The target, a WYL domain-containing protein, poses a problem of mixed chemistry. Its site is largely helical and sets aromatic rings among charged and polar groups, so a binder has to cover greasy surface without burying a charge that has no partner.

Target sequence: MADRKRNFALEQRLRFIDFLLDHYGRLNRGALVDYFGISVPQASIDIRTYQEHAGAEQMRYDLSERCYLAEKGFKRCWP

The starting binder is a helical miniprotein of 71 residues: SEKSLSEALEEFFRVMREFRKKSEESEELAEFEEKIKRKYNKALRKFEGEDEEEFKKLLREFIELLEAKLQ

The two are predicted to dock like this:
Amino acid sequence: MADRKRNFALEQRLRFIDFLLDHYGRLNRGALVDYFGISVPQASIDIRTYQEHAGAEQMRYDLSERCYLAEKGFKRCWP
Amino acid sequence: SEKSLSEALEEFFRVMREFRKKSEESEELAEFEEKIKRKYNKALRKFEGEDEEEFKKLLREFIELLEAKLQ
């Protein structure tokens, strides 16, 4: 029961990442911190978890933009 | 209902992002946004997975409140 609640909350954070990349083409940890009240380290873990599911070719970190950018041909993982 | 939980969540995220554009310029709207975020996150932490329709109802209520605040 407790694990299901934690997994659901994580799933919604991952869905939010999916949503941001799809609709805005970009994402940073601040959006997760702001919307979900999680720590910066947790936001980093969530983005890594997302990328592991979505595939490394779907997004990249851009040092000049200081955010993650969706790659060309990005495809939703949580529709 | 007609909408899946996934569809309801994405609608809520979209409405929240649009609300943010206005709240960046208004302390009153920013405070309202924070209230909705706190209520959403509290509901999210308590969601058991079996109460999908109740959670969708809450999302619709939040959307209506946000939209009404902008009128």

Every structure and binding verdict here comes from computation, not from experiment. Each design makes one swap in the parent sequence, meaning the best binder found up to that point.

## Design 1: F55K

Problem: Phe55, in the binder's third helix, rests against the target's Phe8. What happens when F55K puts a charged chain there?

Solution: The design is less likely to bind, by the model, and the swap is dropped. No reliable placement of the binder emerges, so its contacts cannot be read. Lysine probably makes a poor substitute for a ring against this nonpolar surface.

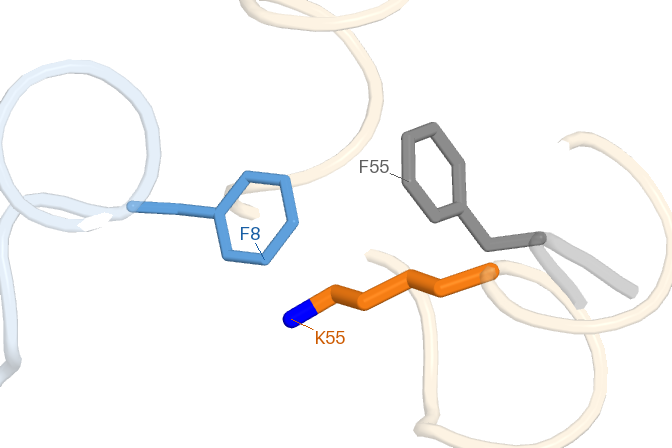
F55K beside the target's Phe8, with the old side chain gray, the new one orange and target residues blue. Throughout, dashed lines are the polar contacts of just the one model drawn; the text goes by what most predictions agree on, which may be fewer bonds.

## Design 2: R20W

Problem: Arg20, in the binder's first helix, forms a salt bridge with the target's Asp34. How does the large ring of R20W compare?

Solution: The model rates binding as less likely, so Arg20 stays. The complex is again too uncertain to inspect. Tryptophan cannot pair with a carboxylate as arginine does, which may explain the loss.

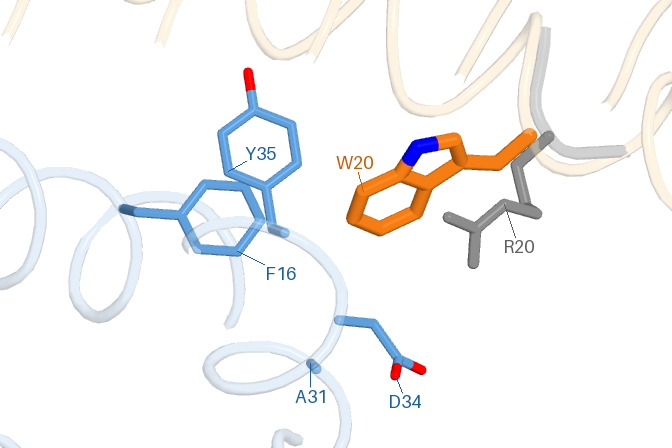
R20W with the target's Phe16, Ala31, Asp34 and Tyr35.

## Design 3: L44F

Problem: Leu44, in the binder's second helix, nestles among the target's Phe8, Ala9, Gln12 and Phe36. What does L44F do in these partly aromatic surroundings?

Solution: It makes binding less likely, by the model, and is set aside. With no dependable bound arrangement to examine, one can only guess that the rigid ring is too bulky for the space.

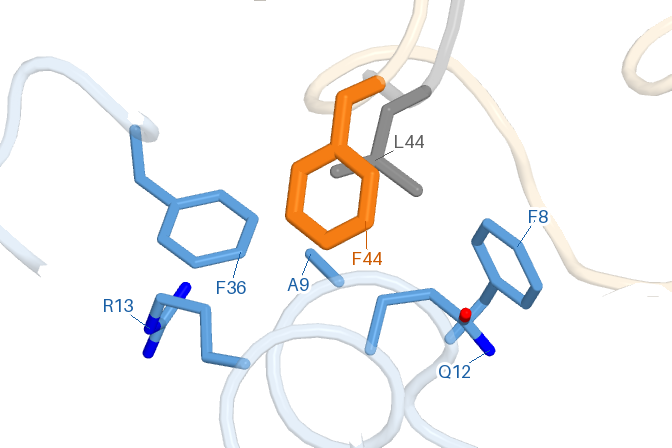
L44F amid the target's Phe8, Ala9, Gln12, Arg13 and Phe36.

## Design 4: R45Q

Problem: The binder's Arg45, in the second helix, only grazes the target's Lys5. Does removing its positive charge with R45Q matter?

Solution: The modelled likelihood of binding is about the same, and the parent sequence stands. Gln45 brushes Lys5 and Ala9 of the target. The position seems too peripheral for its charge to count.

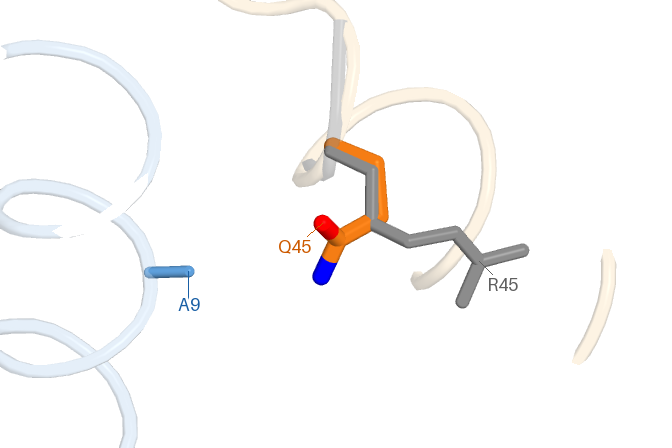
R45Q near the target's Ala9.

## Design 5: L44I

Problem: L44I moves a branch in the binder side chain that meets the target's Phe8, Ala9, Gln12 and Phe36. What follows from a change of shape at equal size?

Solution: This design is more likely to bind, by the model, and becomes the parent sequence. Ile44 touches the same four residues, while the binder's Glu10 gains a hydrogen bond to the target's His23. Branching nearer the backbone may seat the helix better, though the local contacts do not show why.

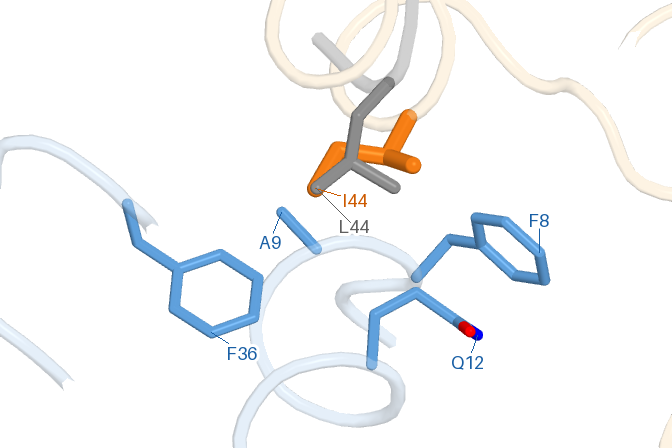
L44I among the target's Phe8, Ala9, Gln12 and Phe36.

## Design 6: R17I

Problem: Arg17, in the binder's first helix, lies across the target's Phe19, Leu20, Tyr24 and Tyr35. How does the shorter, uncharged side chain of R17I fare?

Solution: Binding becomes far more likely, by the model, and the swap joins L44I in the parent sequence. Ile17 meets the target's Phe16, Phe19, His23 and Tyr24. Arginine had no salt bridge here, so a compact hydrocarbon plausibly covers these rings without the cost of shielding a charge from water. The gain comes despite lost hydrogen bonds from the binder's Ser6 and Glu10 to the target's Arg15 and His23, respectively.

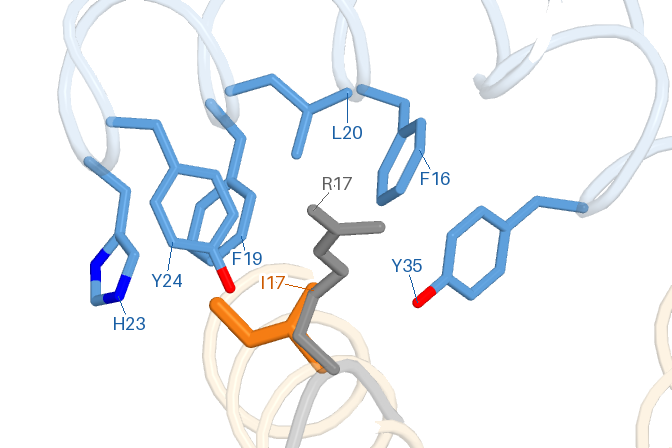
R17I against the target's Phe16, Phe19, Leu20, His23, Tyr24 and Tyr35.

## Design 7: E10D

Problem: Glu10, in the binder's first helix, makes a salt bridge to Arg76 in a target loop. What comes of shortening it by one carbon with E10D?

Solution: The model finds this design more likely to bind, and it becomes the parent sequence. Asp10 keeps the bridge and also touches the target's Phe19. The binder's Ser6 now hydrogen-bonds to the target's Trp78 backbone, and its Phe55 reaches the target's Gln12. Meanwhile, binder Leu5 and Ile17 slip off target Phe8 and His23, respectively. The shorter side chain may let the whole binder settle differently.

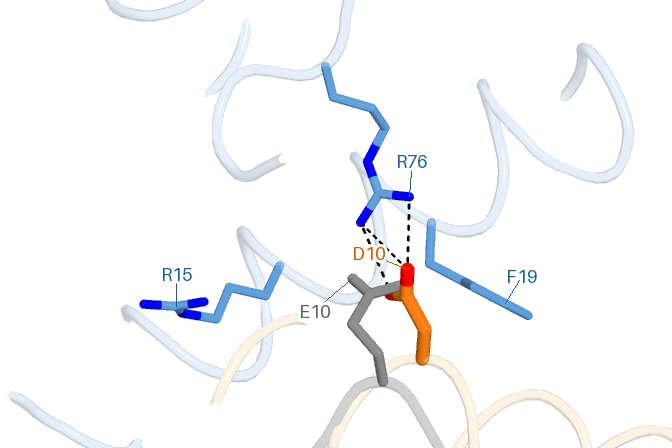
E10D with the target's Arg15, Phe19 and Arg76.

## Design 8: F13I

Problem: Phe13, in the binder's first helix, presses on the target's Arg15, Phe16 and Phe19. Can the branched side chain of F13I do the same job?

Solution: By the model, the design is less likely to bind, so Phe13 remains. Ile13 has the same neighbors, but the binder loses contacts elsewhere, including Ser6's hydrogen bond and Tyr40's packing with the target's Phe36. A new salt bridge from binder Asp10 to target Arg15 does not make up the difference. A flat ring probably fills this spot more fully.

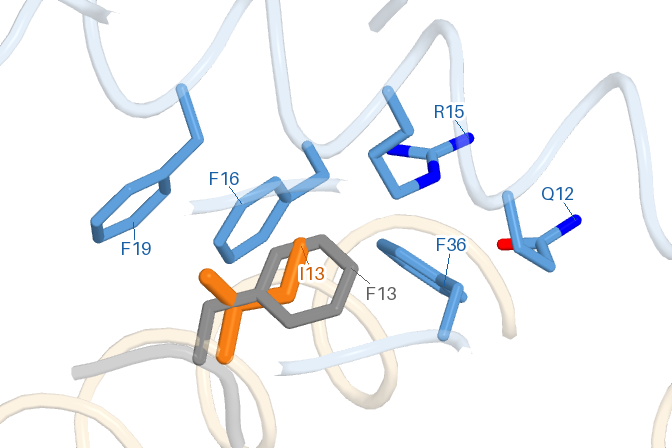
F13I with the target's Gln12, Arg15, Phe16, Phe19 and Phe36.

## Design 9: R20F

Problem: In the current parent sequence, Arg20 pairs with the target's Asp34 and leans on its Tyr35. What is the effect of offering that tyrosine a ring through R20F?

Solution: The design is far less likely to bind, by the model, and is discarded. Phe20 finds no lasting contact with the target, although the binder's Phe13 and Tyr40 now reach Tyr35. Together with R20W, this suggests that the position needs arginine's reach and positive charge.

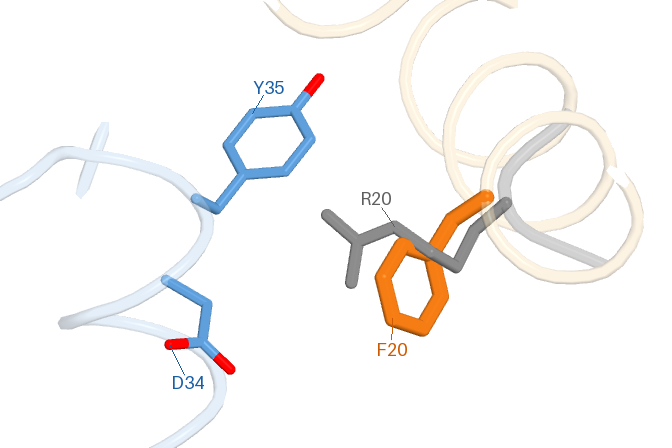
R20F near the target's Asp34 and Tyr35.

## Design 10: F13M

Problem: F13M places a flexible chain where the binder's ring meets the target's Arg15, Phe16 and Phe19. How does flexibility serve here?

Solution: Modelled binding is less likely, and the parent sequence is kept. Met13 touches all three residues, yet the binder's Ser6 loses its hydrogen bond and its Tyr40 shifts from the target's Phe36 to Tyr35. Methionine can bend to fit but presumably lacks the ring's broad, rigid face.

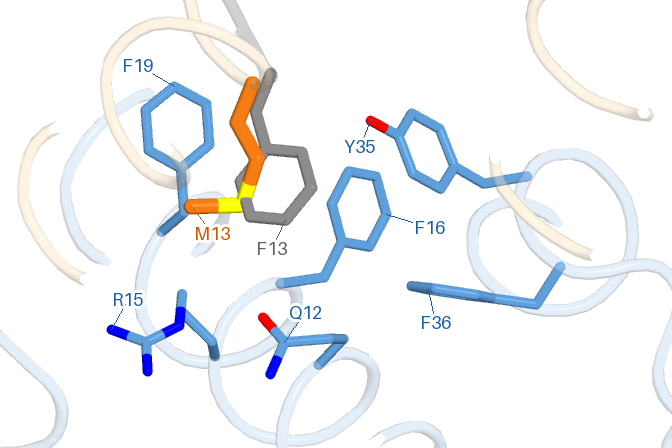
F13M with the target's Gln12, Arg15, Phe16, Phe19, Tyr35 and Phe36.

## Design 11: F13L

Problem: Leucine branches at the same carbon as phenylalanine. What does F13L make of the binder's contact with the target's Arg15, Phe16 and Phe19?

Solution: This design too is less likely to bind, by the model, and goes no further. Leu13 keeps those neighbors. As with isoleucine and methionine, Ser6's hydrogen bond and Tyr40's contact with the target's Phe36 vanish, and the binder's Glu34 comes near the like-charged Asp34 of the target. The pattern suggests that Phe13's ring helps position the rest of the binder.

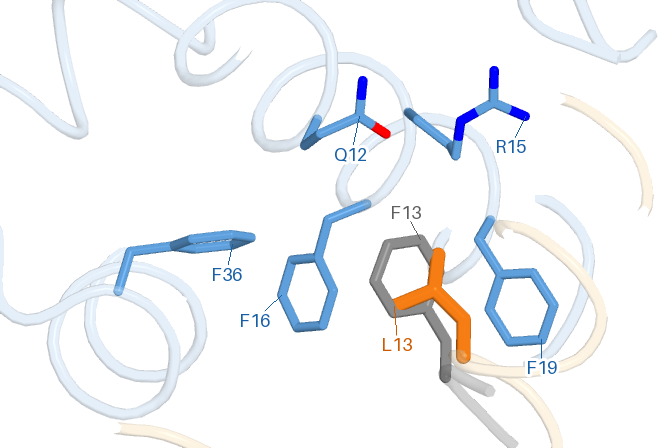
F13L with the target's Gln12, Arg15, Phe16, Phe19 and Phe36.

## Design 12: D10W

Problem: The binder's Asp10 touches the target's Phe19 and pairs with its Arg76. What results when D10W trades charge for bulk?

Solution: The design is about as likely to bind as the parent sequence, by the model, and is not adopted. Trp10 spreads over the target's Asp18, Phe19, Asp22 and Arg76. The wider packing may offset the missing salt bridge.

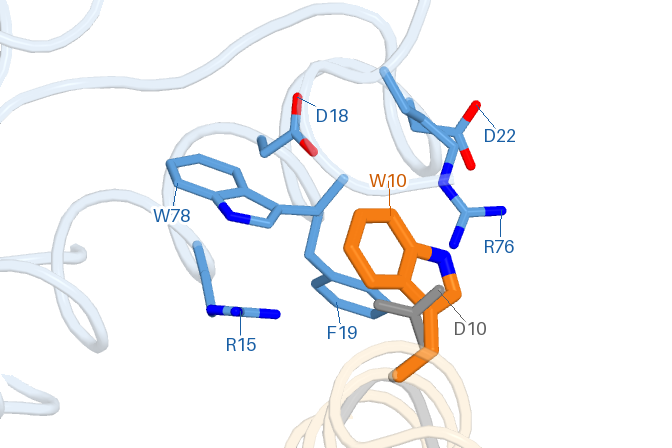
D10W with the target's Arg15, Asp18, Phe19, Asp22, Arg76 and Trp78.

## Design 13: F55M

Problem: The binder's Phe55 now contacts both Phe8 and Gln12 of the target. How does F55M, nonpolar but without a ring, perform?

Solution: The model judges binding less likely, so Phe55 stays. Met55 hardly reaches Phe8 and misses Gln12, and the binder's Ser6 loses its hydrogen bond. A slender chain apparently covers too little of this patch.

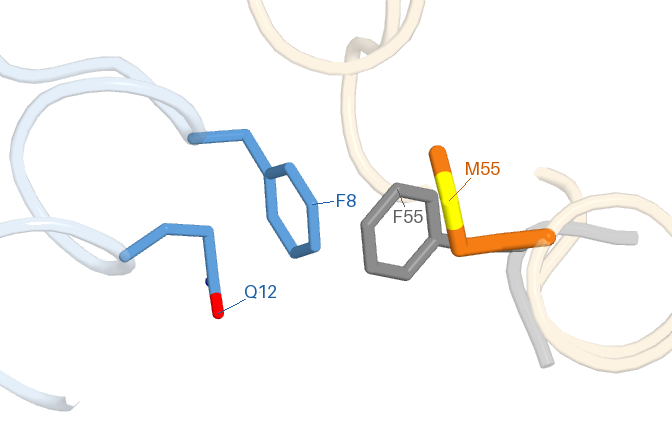
F55M beside the target's Phe8 and Gln12.

## Design 14: F55L

Problem: F55L sets a branched hydrocarbon where the binder's ring meets the target's Phe8 and Gln12. What difference does that make?

Solution: Binding is far less likely, by the model, and the swap is rejected. Leu55 holds Phe8 but not Gln12, and the binder's Glu34 approaches the target's Asp34. The contacts do not fully explain so large a drop, but all three replacements at this position point to a need for the ring.

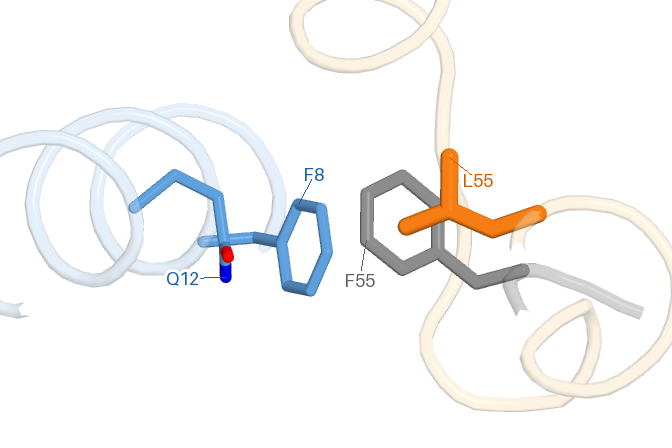
F55L beside the target's Phe8 and Gln12.

## Design 15: L5I

Problem: Leu5, near the start of the binder's first helix, now just skims the target's Arg15. Does reshaping it with L5I register?

Solution: The modelled chance of binding hardly moves, and Leu5 is retained. Ile5 skims Arg15 just as lightly, so there is probably little packing to gain or lose.

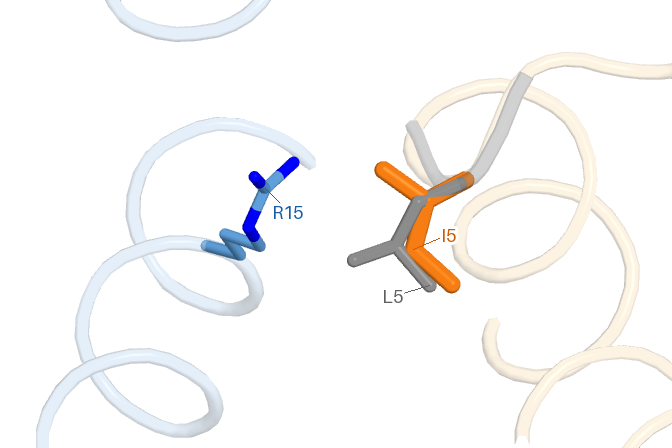
L5I near the target's Arg15.

## Design 16: I44Q

Problem: The binder's Ile44 sits among the target's Phe8, Ala9, Gln12 and Phe36. What does the polar amide of I44Q do there?

Solution: By the model, binding is about equally likely, and the parent sequence keeps Ile44. Gln44 touches only Phe8 and Gln12, while the binder's Arg45 gains a hydrogen bond to the target's Phe36 backbone, perhaps in compensation. Recalling L44F, this position may tolerate polarity better than bulk.

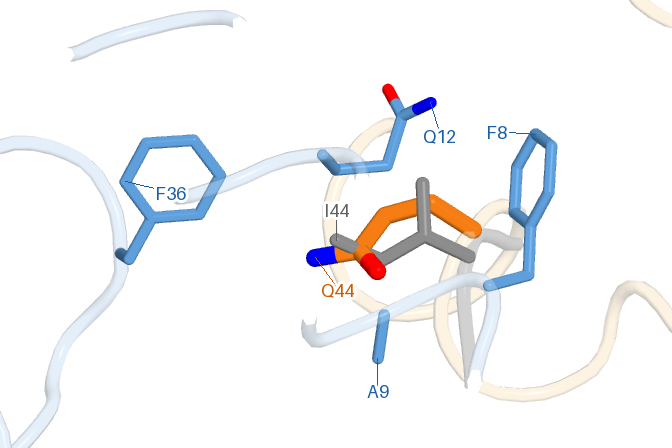
I44Q among the target's Phe8, Ala9, Gln12 and Phe36.

## Design 17: L5E

Problem: The binder's Leu5 lies at the fringe of the target's Arg15. What happens when L5E offers that arginine an opposite charge?

Solution: The model sees essentially no change in the likelihood of binding, so the swap is left behind. Glu5 grazes the target's Phe8 and Arg15 without forming a salt bridge. Opposite charges probably add little when they meet so loosely.

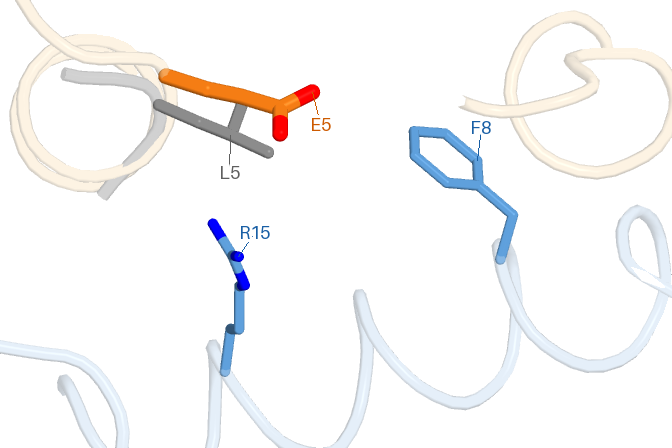
L5E near the target's Phe8 and Arg15.

## Design 18: D10N

Problem: D10N keeps the size of the binder's Asp10, which contacts the target's Phe19 and Arg76, but removes its charge. How much does that charge matter?

Solution: The design is no more or less likely to bind, by the model, and Asp10 stays. Asn10 hydrogen-bonds to Arg76. The binder's Ile17 gains the target's Phe16 and His23, while its Ser6 loses the bond to Trp78. As with D10W, the salt bridge looks replaceable.

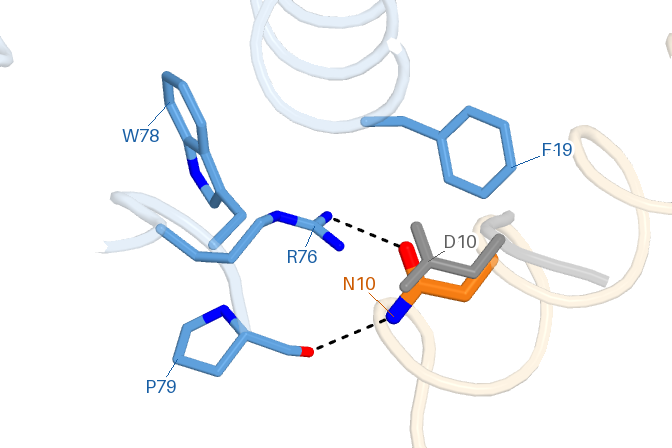
D10N with the target's Phe19, Arg76, Trp78 and Pro79.

## Design 19: K37I

Problem: Lys37, in the binder's second helix, forms a salt bridge and a backbone hydrogen bond with the target's Asp34, and rests on its Tyr35. What is the outcome of K37I?

Solution: Binding stays roughly as likely, by the model, and the parent sequence is unchanged. Ile37 keeps only the Tyr35 contact, and the binder's Ile17 also reaches that ring. The added packing may balance the lost bonds, with the binder's Arg20 still available to pair with Asp34.

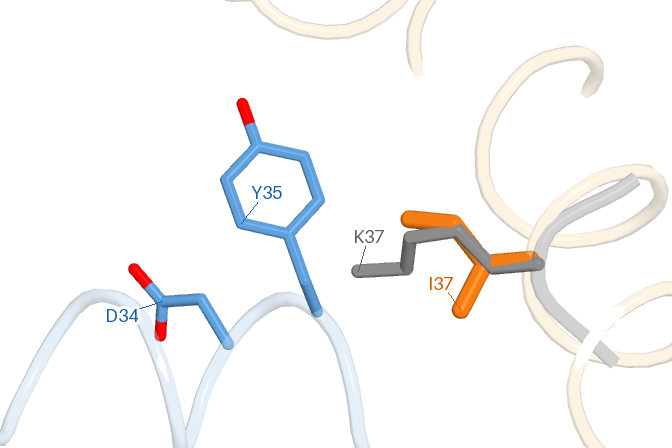
K37I beside the target's Asp34 and Tyr35.

## What the target wants

The best binder is design 7, carrying E10D+R17I+L44I. By the model, it is far more likely to bind than the start, and its interface is predicted with confidence.

Final sequence: SEKSLSEALDEFFRVMIEFRKKSEESEELAEFEEKIKRKYNKAIRKFEGEDEEEFKKLLREFIELLEAKLQ

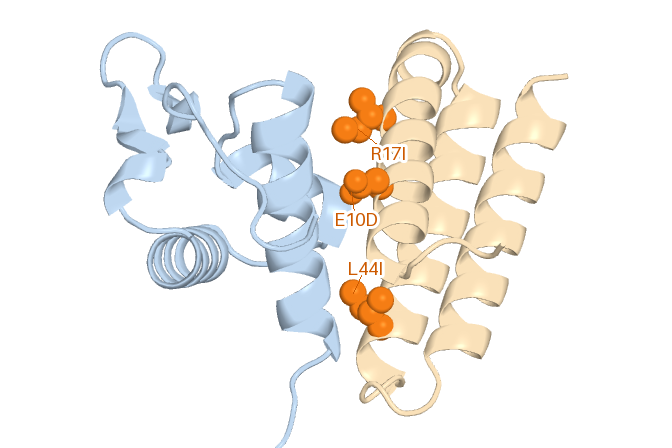
The final complex, with the target pale blue, the binder pale orange and the side chains changed from the start as orange spheres.

The predictions favor two aromatic anchors on the binder: Phe13 against the target's Arg15, Phe16 and Phe19, and Phe55 against its Phe8 and Gln12. They also favor compact, nonpolar Ile17 on the target's Phe19 and Tyr24, and long, positive Arg20 reaching its Asp34.

Binder position 44 does well with isoleucine or glutamine. At position 10, aspartate is preferred to glutamate, with asparagine and tryptophan about level with aspartate. Positions 5, 37 and 45 accept the swaps tried. The binder's Leu9, Met16, Tyr40 and Asn41 also line the interface but remain untested.

The predictions argue against replacing either anchor ring with a non-aromatic chain, putting a ring at binder position 20 or 44, or leaving arginine at position 17 on the target's aromatic patch.